The target was a Mov34/MPN/PAD-1 family protein from Pseudomonas.

Target sequence: MQYKTMMTEGGTLVILPTTLINELEKQKQLNPRDMESGGIIIGKRRSSNMEVVAITTPQLKDKRSRCRFDRKEFGHATILGQYWNQSNGEDNYLGEWHTHPEDFPTPSPTDLSTWKAMSSEHGIPLLAVIIGRVKNYYTIVSRSQFYRLKEIA

Starting nanobody, numbered sequentially along the chain: QVQLQESGGGLVQAGGSLRLTCALSERLPSSFTLGWFRQPPGKEREFVASLRLSSGRTHYTDSVKGRFTISRDNAENTLYLQMNSLKTEDTAVYYCAAKLMGGGFTTESVDYWGQGTQVTVSS

Structure prediction before any mutation:
Amino acid sequence: MQYKTMMTEGGTLVILPTTLINELEKQKQLNPRDMESGGIIIGKRRSSNMEVVAITTPQLKDKRSRCRFDRKEFGHATILGQYWNQSNGEDNYLGEWHTHPEDFPTPSPTDLSTWKAMSSEHGIPLLAVIIGRVKNYYTIVSRSQFYRLKEIA
Amino acid sequence: QVQLQESGGGLVQAGGSLRLTCALSERLPSSFTLGWFRQPPGKEREFVASLRLSSGRTHYTDSVKGRFTISRDNAENTLYLQMNSLKTEDTAVYYCAAKLMGGGFTTESVDYWGQGTQVTVSS
Repeated sequence: MQYKTMMTEGGTLVILPTTLINELEKQKQLNPRDMESGGIIIGKRRSSNMEVVAITTPQLKDKRSRCRFDRKEFGHATILGQYWNQSNGEDNYLGEWHTHPEDFPTPSPTDLSTWKAMSSEHGIPLLAVIIGRVKNYYTIVSRSQFYRLKEIA
Repeated sequence: QVQLQESGGGLVQAGGSLRLTCALSERLPSSFTLGWFRQPPGKEREFVASLRLSSGRTHYTDSVKGRFTISRDNAENTLYLQMNSLKTEDTAVYYCAAKLMGGGFTTESVDYWGQGTQVTVSS
């Protein structure tokens, strides 16, 4: 088990470990009552290319009870900080992922406007991923433009 | 885990100035936004100002524009709020805050809070 390689038409590469793709697919909204899931994507920037290292997942409400446990123990920001520190600043924020209950998801108008705003304010390319029930949607957002990623390996 | 510690609060007459300081116990990735919130007596905590680490862009609530300035010193890992032309309605507990980028900078989205420092503006 190794990596899946994705590429834009312009030749930008994103490398995802298959273990992370499997973790993302465990989050699928297969049942009508499944809640939307999401998190951030962490990894390395190599010029215009990306090497994904980790994802975060939402914390179950029971595990995050203020009354019993550290509520930031599984927080997205805390996890990013751990990767960032352990990698001496090489692992950083790449983008975000979330689920849609559709078989073949496309970004909602809200998704598009949010990603455009983040890309514009941040000034760097971002990876955006939607996990569908059958297929996933992968894109790079750069300078308020979208560049679809297609699996090539 | 980063800790945020405010200082520089106190009692000041209307028209006066204060500079709040927030010391961060460690550096944060450039994907964070830093900022200040305040809680006036008997009111909910409200946004005051923010600074994006990635771009240096700042934002202010309307009531403080032109009077307050948010800034940071990366070498000292410190966030500042310079408050000029203070008014009695600026009386509040001021909180330093940090959040990972994505979405708005709201009390619900903040990842790290400071303990707060009291600012009291007398007439």

All structures were computed, and the effect of each mutation was inferred from those predictions rather than measured.

The first trial changed the binder's Gly103 to Ile, in CDR3. The short version: likely better binding. Glycine had made no consistent contact, whereas isoleucine lay against the target's Thr114 and the helical residues Ala117 and Met118. A branched hydrocarbon probably helped by covering surface that glycine left exposed. Nearby, binder Met101 reached target Ile124, and the binder's hydrogen bond to target His122 passed from Ser54 to the Gly102 backbone. This variant became the baseline.

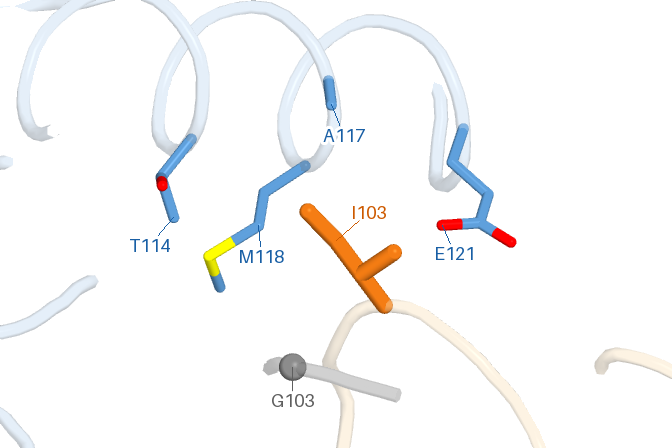
Gly103 to Ile, with the old side chain in gray, the new one in orange, and target Thr114, Ala117, Met118 and Glu121 in blue. Only one of the repeated predictions is pictured each time, with dashes for its possible hydrogen bonds; the discussion ignores those that don't recur across predictions.

Introduced into CDR3, Leu100 to Ile gave a predicted affinity that was severely compromised. Leucine had nestled among target Ile40, Ala77 and Leu80, but the variant could not be placed reliably on the target. The two side chains are isomers, which suggested that shape mattered here, since isoleucine branches closer to the backbone. Leu100 stayed.

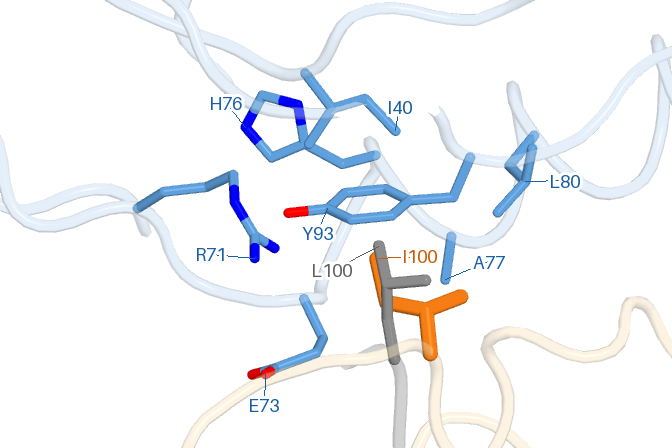
Leu100 to Ile, among target residues including Ile40, Ala77, Leu80 and Tyr93.

With Pro29 to Ile, in CDR1, the nanobody was predicted to bind the target far worse. Proline had rested against Leu80 and Trp84 on a target helix, and no dependable binding arrangement emerged without it. Its ring may have both fitted that surface and restrained the loop, so that hydrophobicity alone was no substitute. The mutation was dropped.

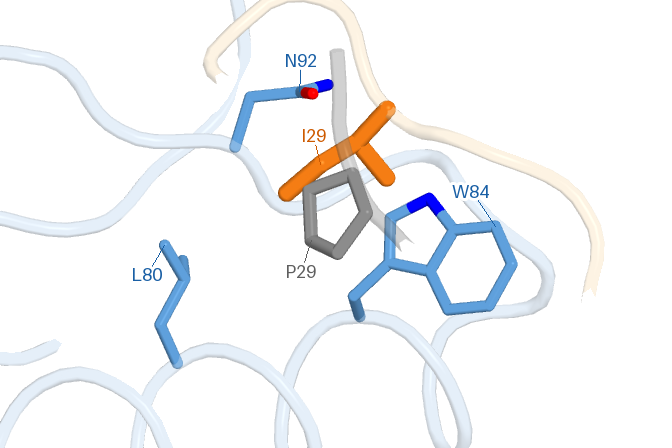
Pro29 to Ile, with target Leu80, Trp84 and Asn92.

Given Met101 to Trp, in CDR3, binding was expected to be essentially unaltered. Tryptophan preserved methionine's packing against target Tyr93, His122 and Ile124. It added hydrogen bonds to target His122 and, through its backbone, to target Arg71, while binder Gly102 lost its bond to His122. The site apparently had room for a large ring but offered no net reward for it, and Met101 remained.

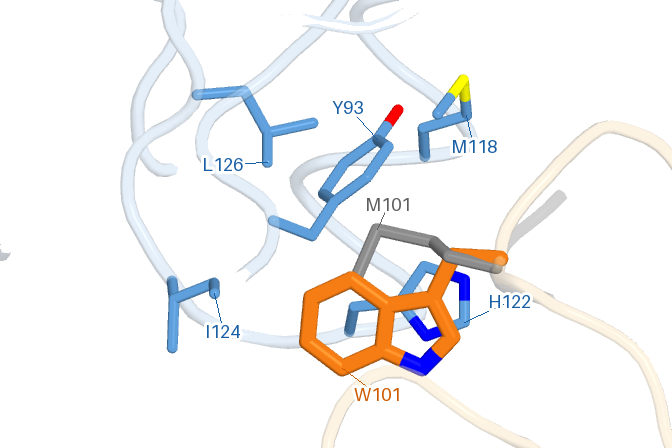
Met101 to Trp, with target Tyr93, Met118, His122, Ile124 and Leu126.

The next trial took Ser31 to Asp, in CDR1, and the prediction was that, if tested, it would come out behind the baseline. Serine had hydrogen-bonded to target Asn92 and touched target Tyr93. Aspartate reached the target's Leu80 and Tyr93 backbone, but neither it nor binder Ser30 bonded to Asn92. Those lost bonds plausibly outweighed the gains, and serine was retained.

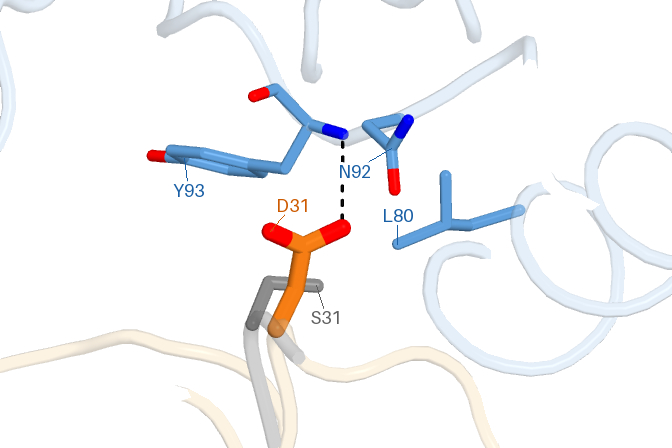
Ser31 to Asp, with target Leu80, Asn92 and Tyr93.

Checked together in silico, Leu28 to Tyr and Ser31 to Met looked like a major downgrade. Within CDR1, Leu28 had only grazed target Trp84, while Ser31 had engaged target Asn92 and Tyr93. Methionine's side chain could not replace the serine hydroxyl, but the modelled complex was too uncertain to interpret, and the blame could not be divided. Neither mutation was kept.

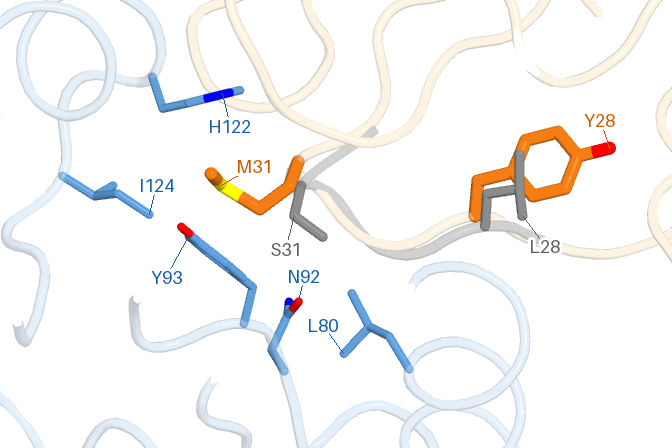
Leu28 to Tyr and Ser31 to Met, with target residues including Leu80, Asn92 and Tyr93.

For Arg27 to Ala, in CDR1, the short version was likely no change. Alanine still touched target Trp84, as arginine had, so the long side chain and its positive charge seemed to contribute little. With nothing gained, the baseline kept Arg27.

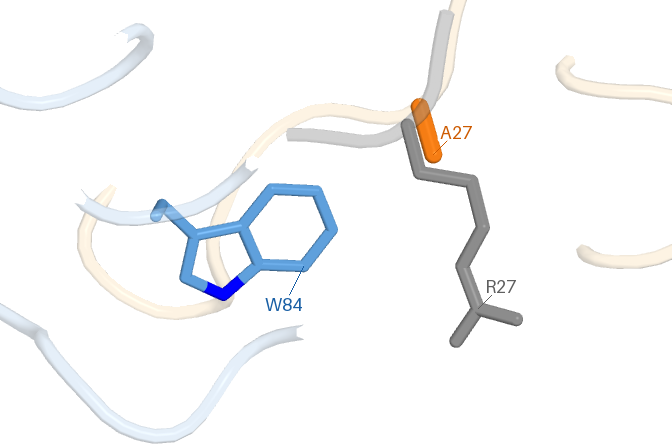
Arg27 to Ala, beside target Trp84.

Introduced into the same loop, Phe32 to Tyr sharply reduced the predicted affinity. Phenylalanine had sat against target Ala77, whereas the tyrosine variant had no trustworthy placement. Only a hydroxyl distinguished them, and it may have been crowded or left without a partner in nonpolar surroundings. Phe32 stayed.

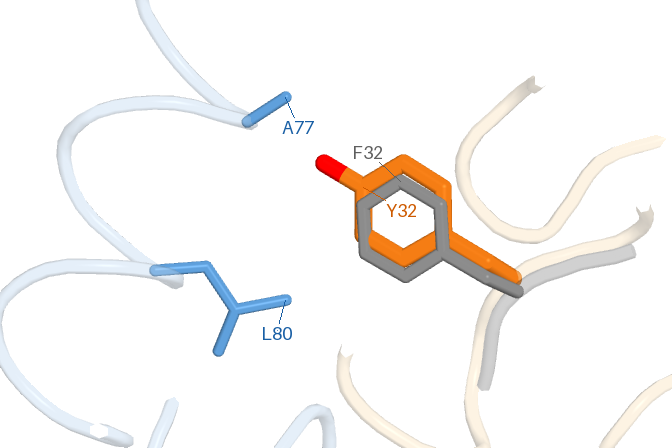
Phe32 to Tyr, with target Ala77 and Leu80.

The variant combining Glu26 to Arg with Ser30 to Gly, both in CDR1, was predicted to bind worse. Glu26 had hydrogen-bonded to target Asn85, and Ser30 to target Asn92; how the variant sat on the target was unclear. The charge reversal, the missing hydroxyl or a more flexible loop could each have contributed. The pair was set aside.

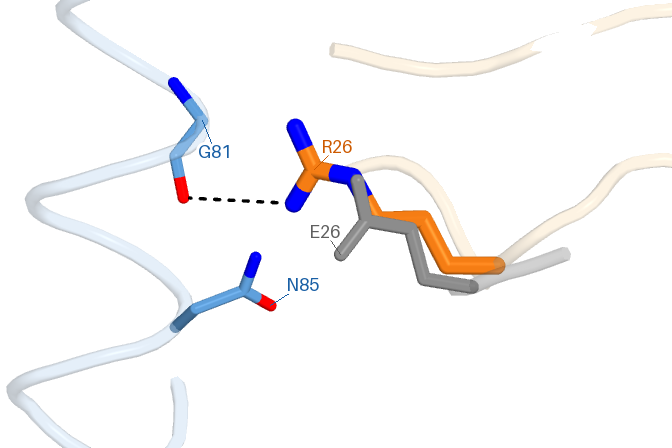
Glu26 to Arg, with target Gly81 and Asn85.

Given Gly102 to Tyr, in CDR3, the expectation was diminished binding. Tyrosine found contact with target Glu121, but glycine's backbone hydrogen bond to target His122 disappeared, and binder Met101 came away from target Ile124. Glycine, which was retained, perhaps allowed a loop shape that seated its neighbour more fully.

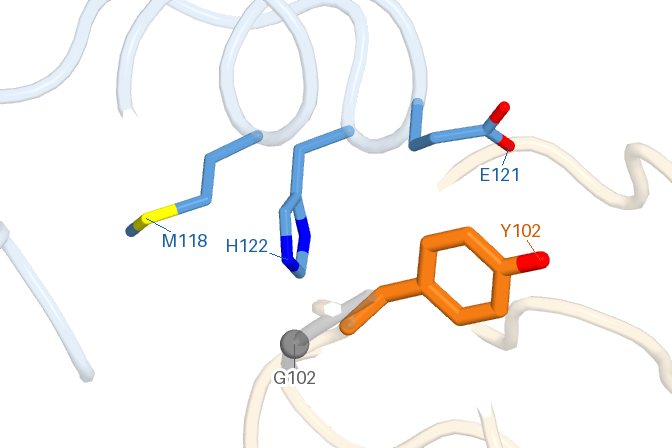
Gly102 to Tyr, with target Met118, Glu121 and His122.

Met101 to Leu, in CDR3, was expected to fall behind the baseline if tested. Leucine still met target Tyr93 and His122 but missed target Ile124, and binder Gly102 lost its bond to His122. Tryptophan had lost that same bond without a net penalty, making leucine's shorter reach the more plausible explanation. Methionine again stayed.

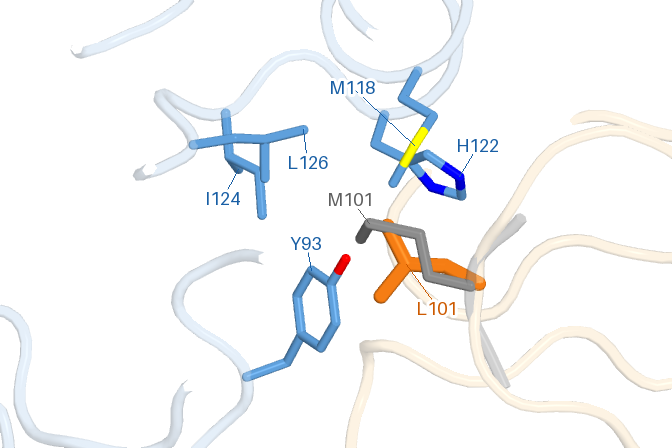
Met101 to Leu, with target Tyr93, Met118, His122, Ile124 and Leu126.

Checked computationally, Arg52 to Ile in CDR2 looked like an upgrade. Arginine had formed a salt bridge with target Glu121 and hydrogen bonds to that residue's backbone and to target His122. Isoleucine simply packed against both, while binder Ser55 and His59 took up hydrogen bonding to Glu121. A compact nonpolar residue may have let these neighbours approach, and an exposed salt bridge is often worth little because water competes for its charges. Although binder Gly102 and Tyr112 also lost hydrogen bonds, Ile52 joined Ile103 in the baseline.

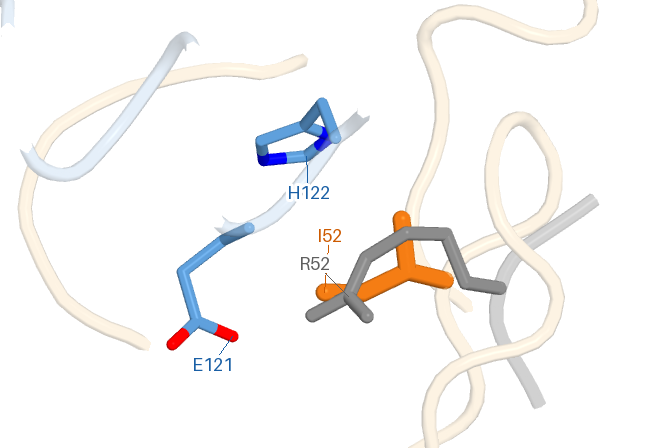
Arg52 to Ile, with target Glu121 and His122.

The short version for Leu100 to Tyr, in CDR3, was likely much worse binding. On the target, tyrosine kept contact with Ile40, Arg71 and Ala77 and added Glu73, but gave up Leu80 and Tyr93. Binder Ser55 and His59 also lost their bonds to target Glu121. The larger, more polar ring probably fitted poorly and shifted the binder, echoing the sensitivity to shape seen with isoleucine. Leu100 was retained.

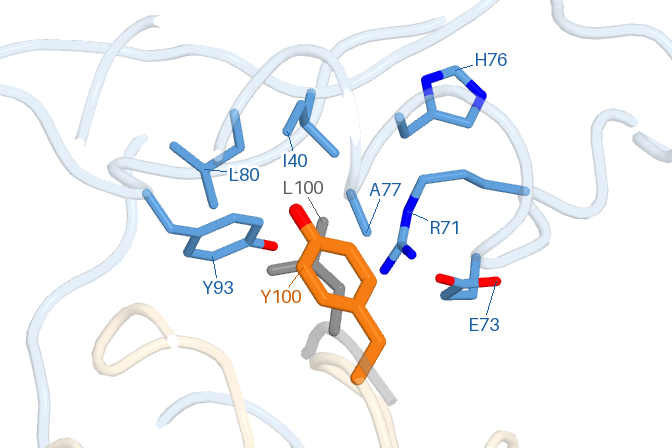
Leu100 to Tyr, among target residues including Ile40, Arg71, Glu73, Leu80 and Tyr93.

Introduced into CDR3, Gly104 to Arg left the predicted affinity about where it was. Neither residue engaged the target persistently. Elsewhere, hydrogen bonds formed from binder Glu26 to target Asn85 and from binder Gly102 to target His122, while binder Ile103 left target Thr114. These shifts brought no clear advantage, and the baseline stood.

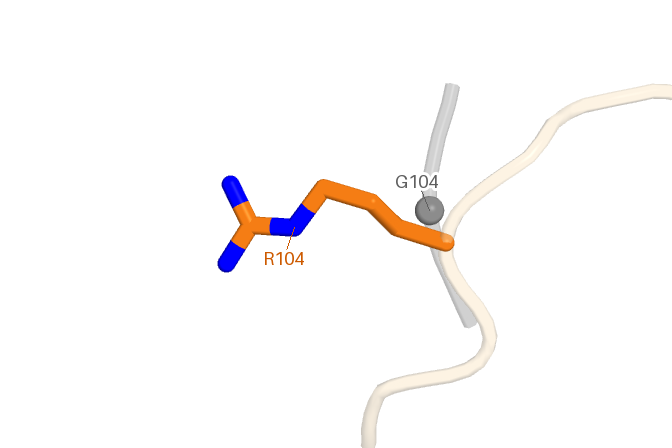
Gly104 to Arg, with no target residue near enough to draw.

As for Thr107 to Val, also in CDR3, the variant was predicted to bind about the same. Replacing a hydroxyl with a methyl group presumably mattered little because neither side chain had lasting contact with the target. Thr107 stayed.

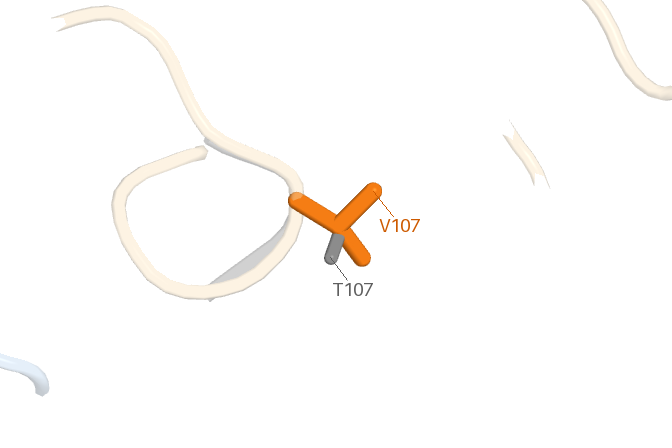
Thr107 to Val, with no target residue close enough to show.

Given Lys99 to Ser together with Gly104 to Arg, both in CDR3, binding was expected to improve greatly. Neither position held a steady contact before or after, so direct interactions did not explain the result. Between them, however, the backbones of binder Met101 and Gly102 gained hydrogen bonds to target His122, and binder Ile103 traded target Thr114 for Glu121. Because Arg104 alone had made little difference, Ser99 appeared necessary for the gain, either by itself or in concert with arginine. Removing lysine's bulk or charge may have let the loop settle differently. Both mutations entered the baseline.

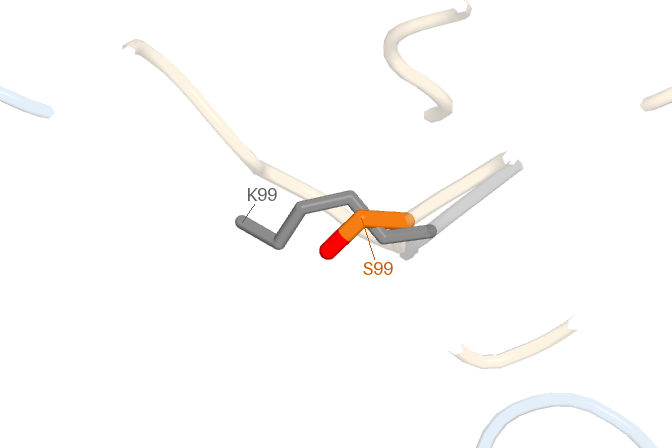
Lys99 to Ser, with no target residue near enough to draw.

Tyr112 to Asp, in CDR3, was predicted to finish far behind the baseline in a test. Tyrosine had covered target Ala77, whereas aspartate made no stable contact, and binder Asp111 lost touch with Ala77 too. A short carboxylate probably suited this nonpolar spot poorly and may have repelled the adjacent aspartate. Tyr112 was kept.

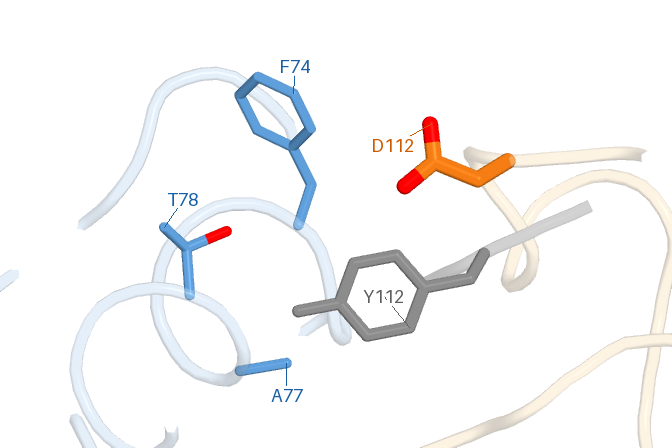
Tyr112 to Asp, with target Phe74, Ala77 and Thr78.

Checked in silico, Ile52 to His in CDR2 looked like a downgrade. Histidine maintained packing against target Glu121 and His122 and added a hydrogen bond to Glu121, but the binder's Met101 backbone lost its bond to His122. As with arginine, a direct polar interaction from this position seemed to come at the expense of bonds elsewhere. Ile52 remained.

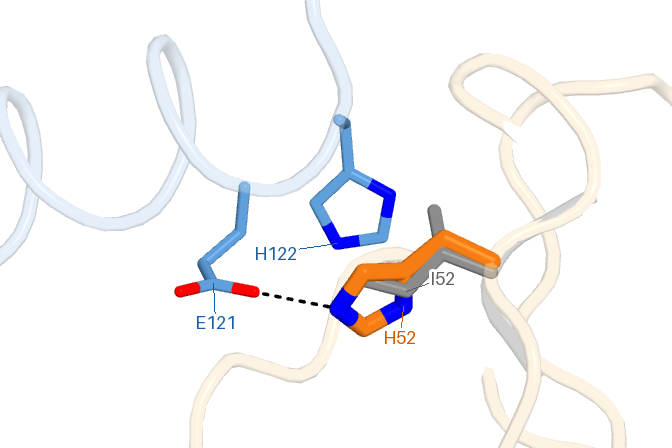
Ile52 to His, with target Glu121 and His122.

The best design overall carried Arg52 to Ile, Lys99 to Ser, Gly103 to Ile and Gly104 to Arg. Its interface was modelled with confidence, and it was predicted to bind far better than the starting nanobody.

Final sequence: QVQLQESGGGLVQAGGSLRLTCALSERLPSSFTLGWFRQPPGKEREFVASLILSSGRTHYTDSVKGRFTISRDNAENTLYLQMNSLKTEDTAVYYCAASLMGIRFTTESVDYWGQGTQVTVSS

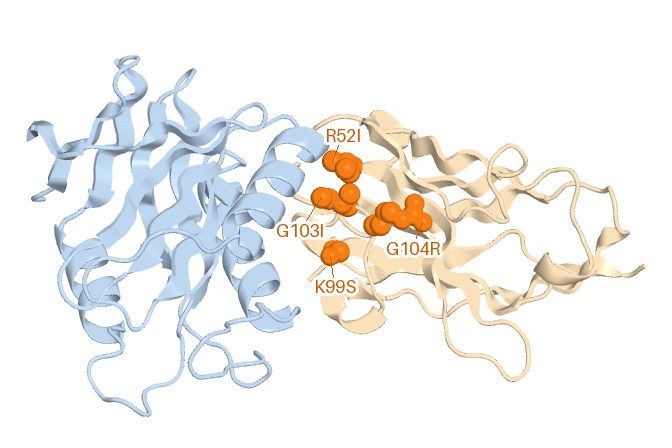
The whole final complex, with the target in pale blue, the binder in pale orange and the side chains that differ from the start as orange spheres.

Against this target, the predictions favored closely fitted hydrophobic side chains along the helix bearing Ala77, Leu80 and Trp84. The binder supplied these with Pro29, Phe32, Leu100 and Tyr112, and every replacement tried there was very costly. Beside them, the small hydroxyl groups of binder Ser30 and Ser31 suited target Asn92.

Around the target's stretch from Ala117 to Ile124, the predictions favored a binder with nonpolar isoleucines at 52 and 103, a hydrophobic residue at 101 long enough to reach Ile124, and glycine at 102. Hydrogen bonds to target Glu121 and His122 came from binder Ser54, Ser55, His59 and the CDR3 backbone, the last apparently helped by Ser99 paired with Arg104. Binder positions 27 and 107 tolerated the mutations tried. The changes to avoid were altered branching or extra bulk at 100, added polarity against target Ala77, aspartate at 31, and new polar contacts at 52 that cost other binder residues their own.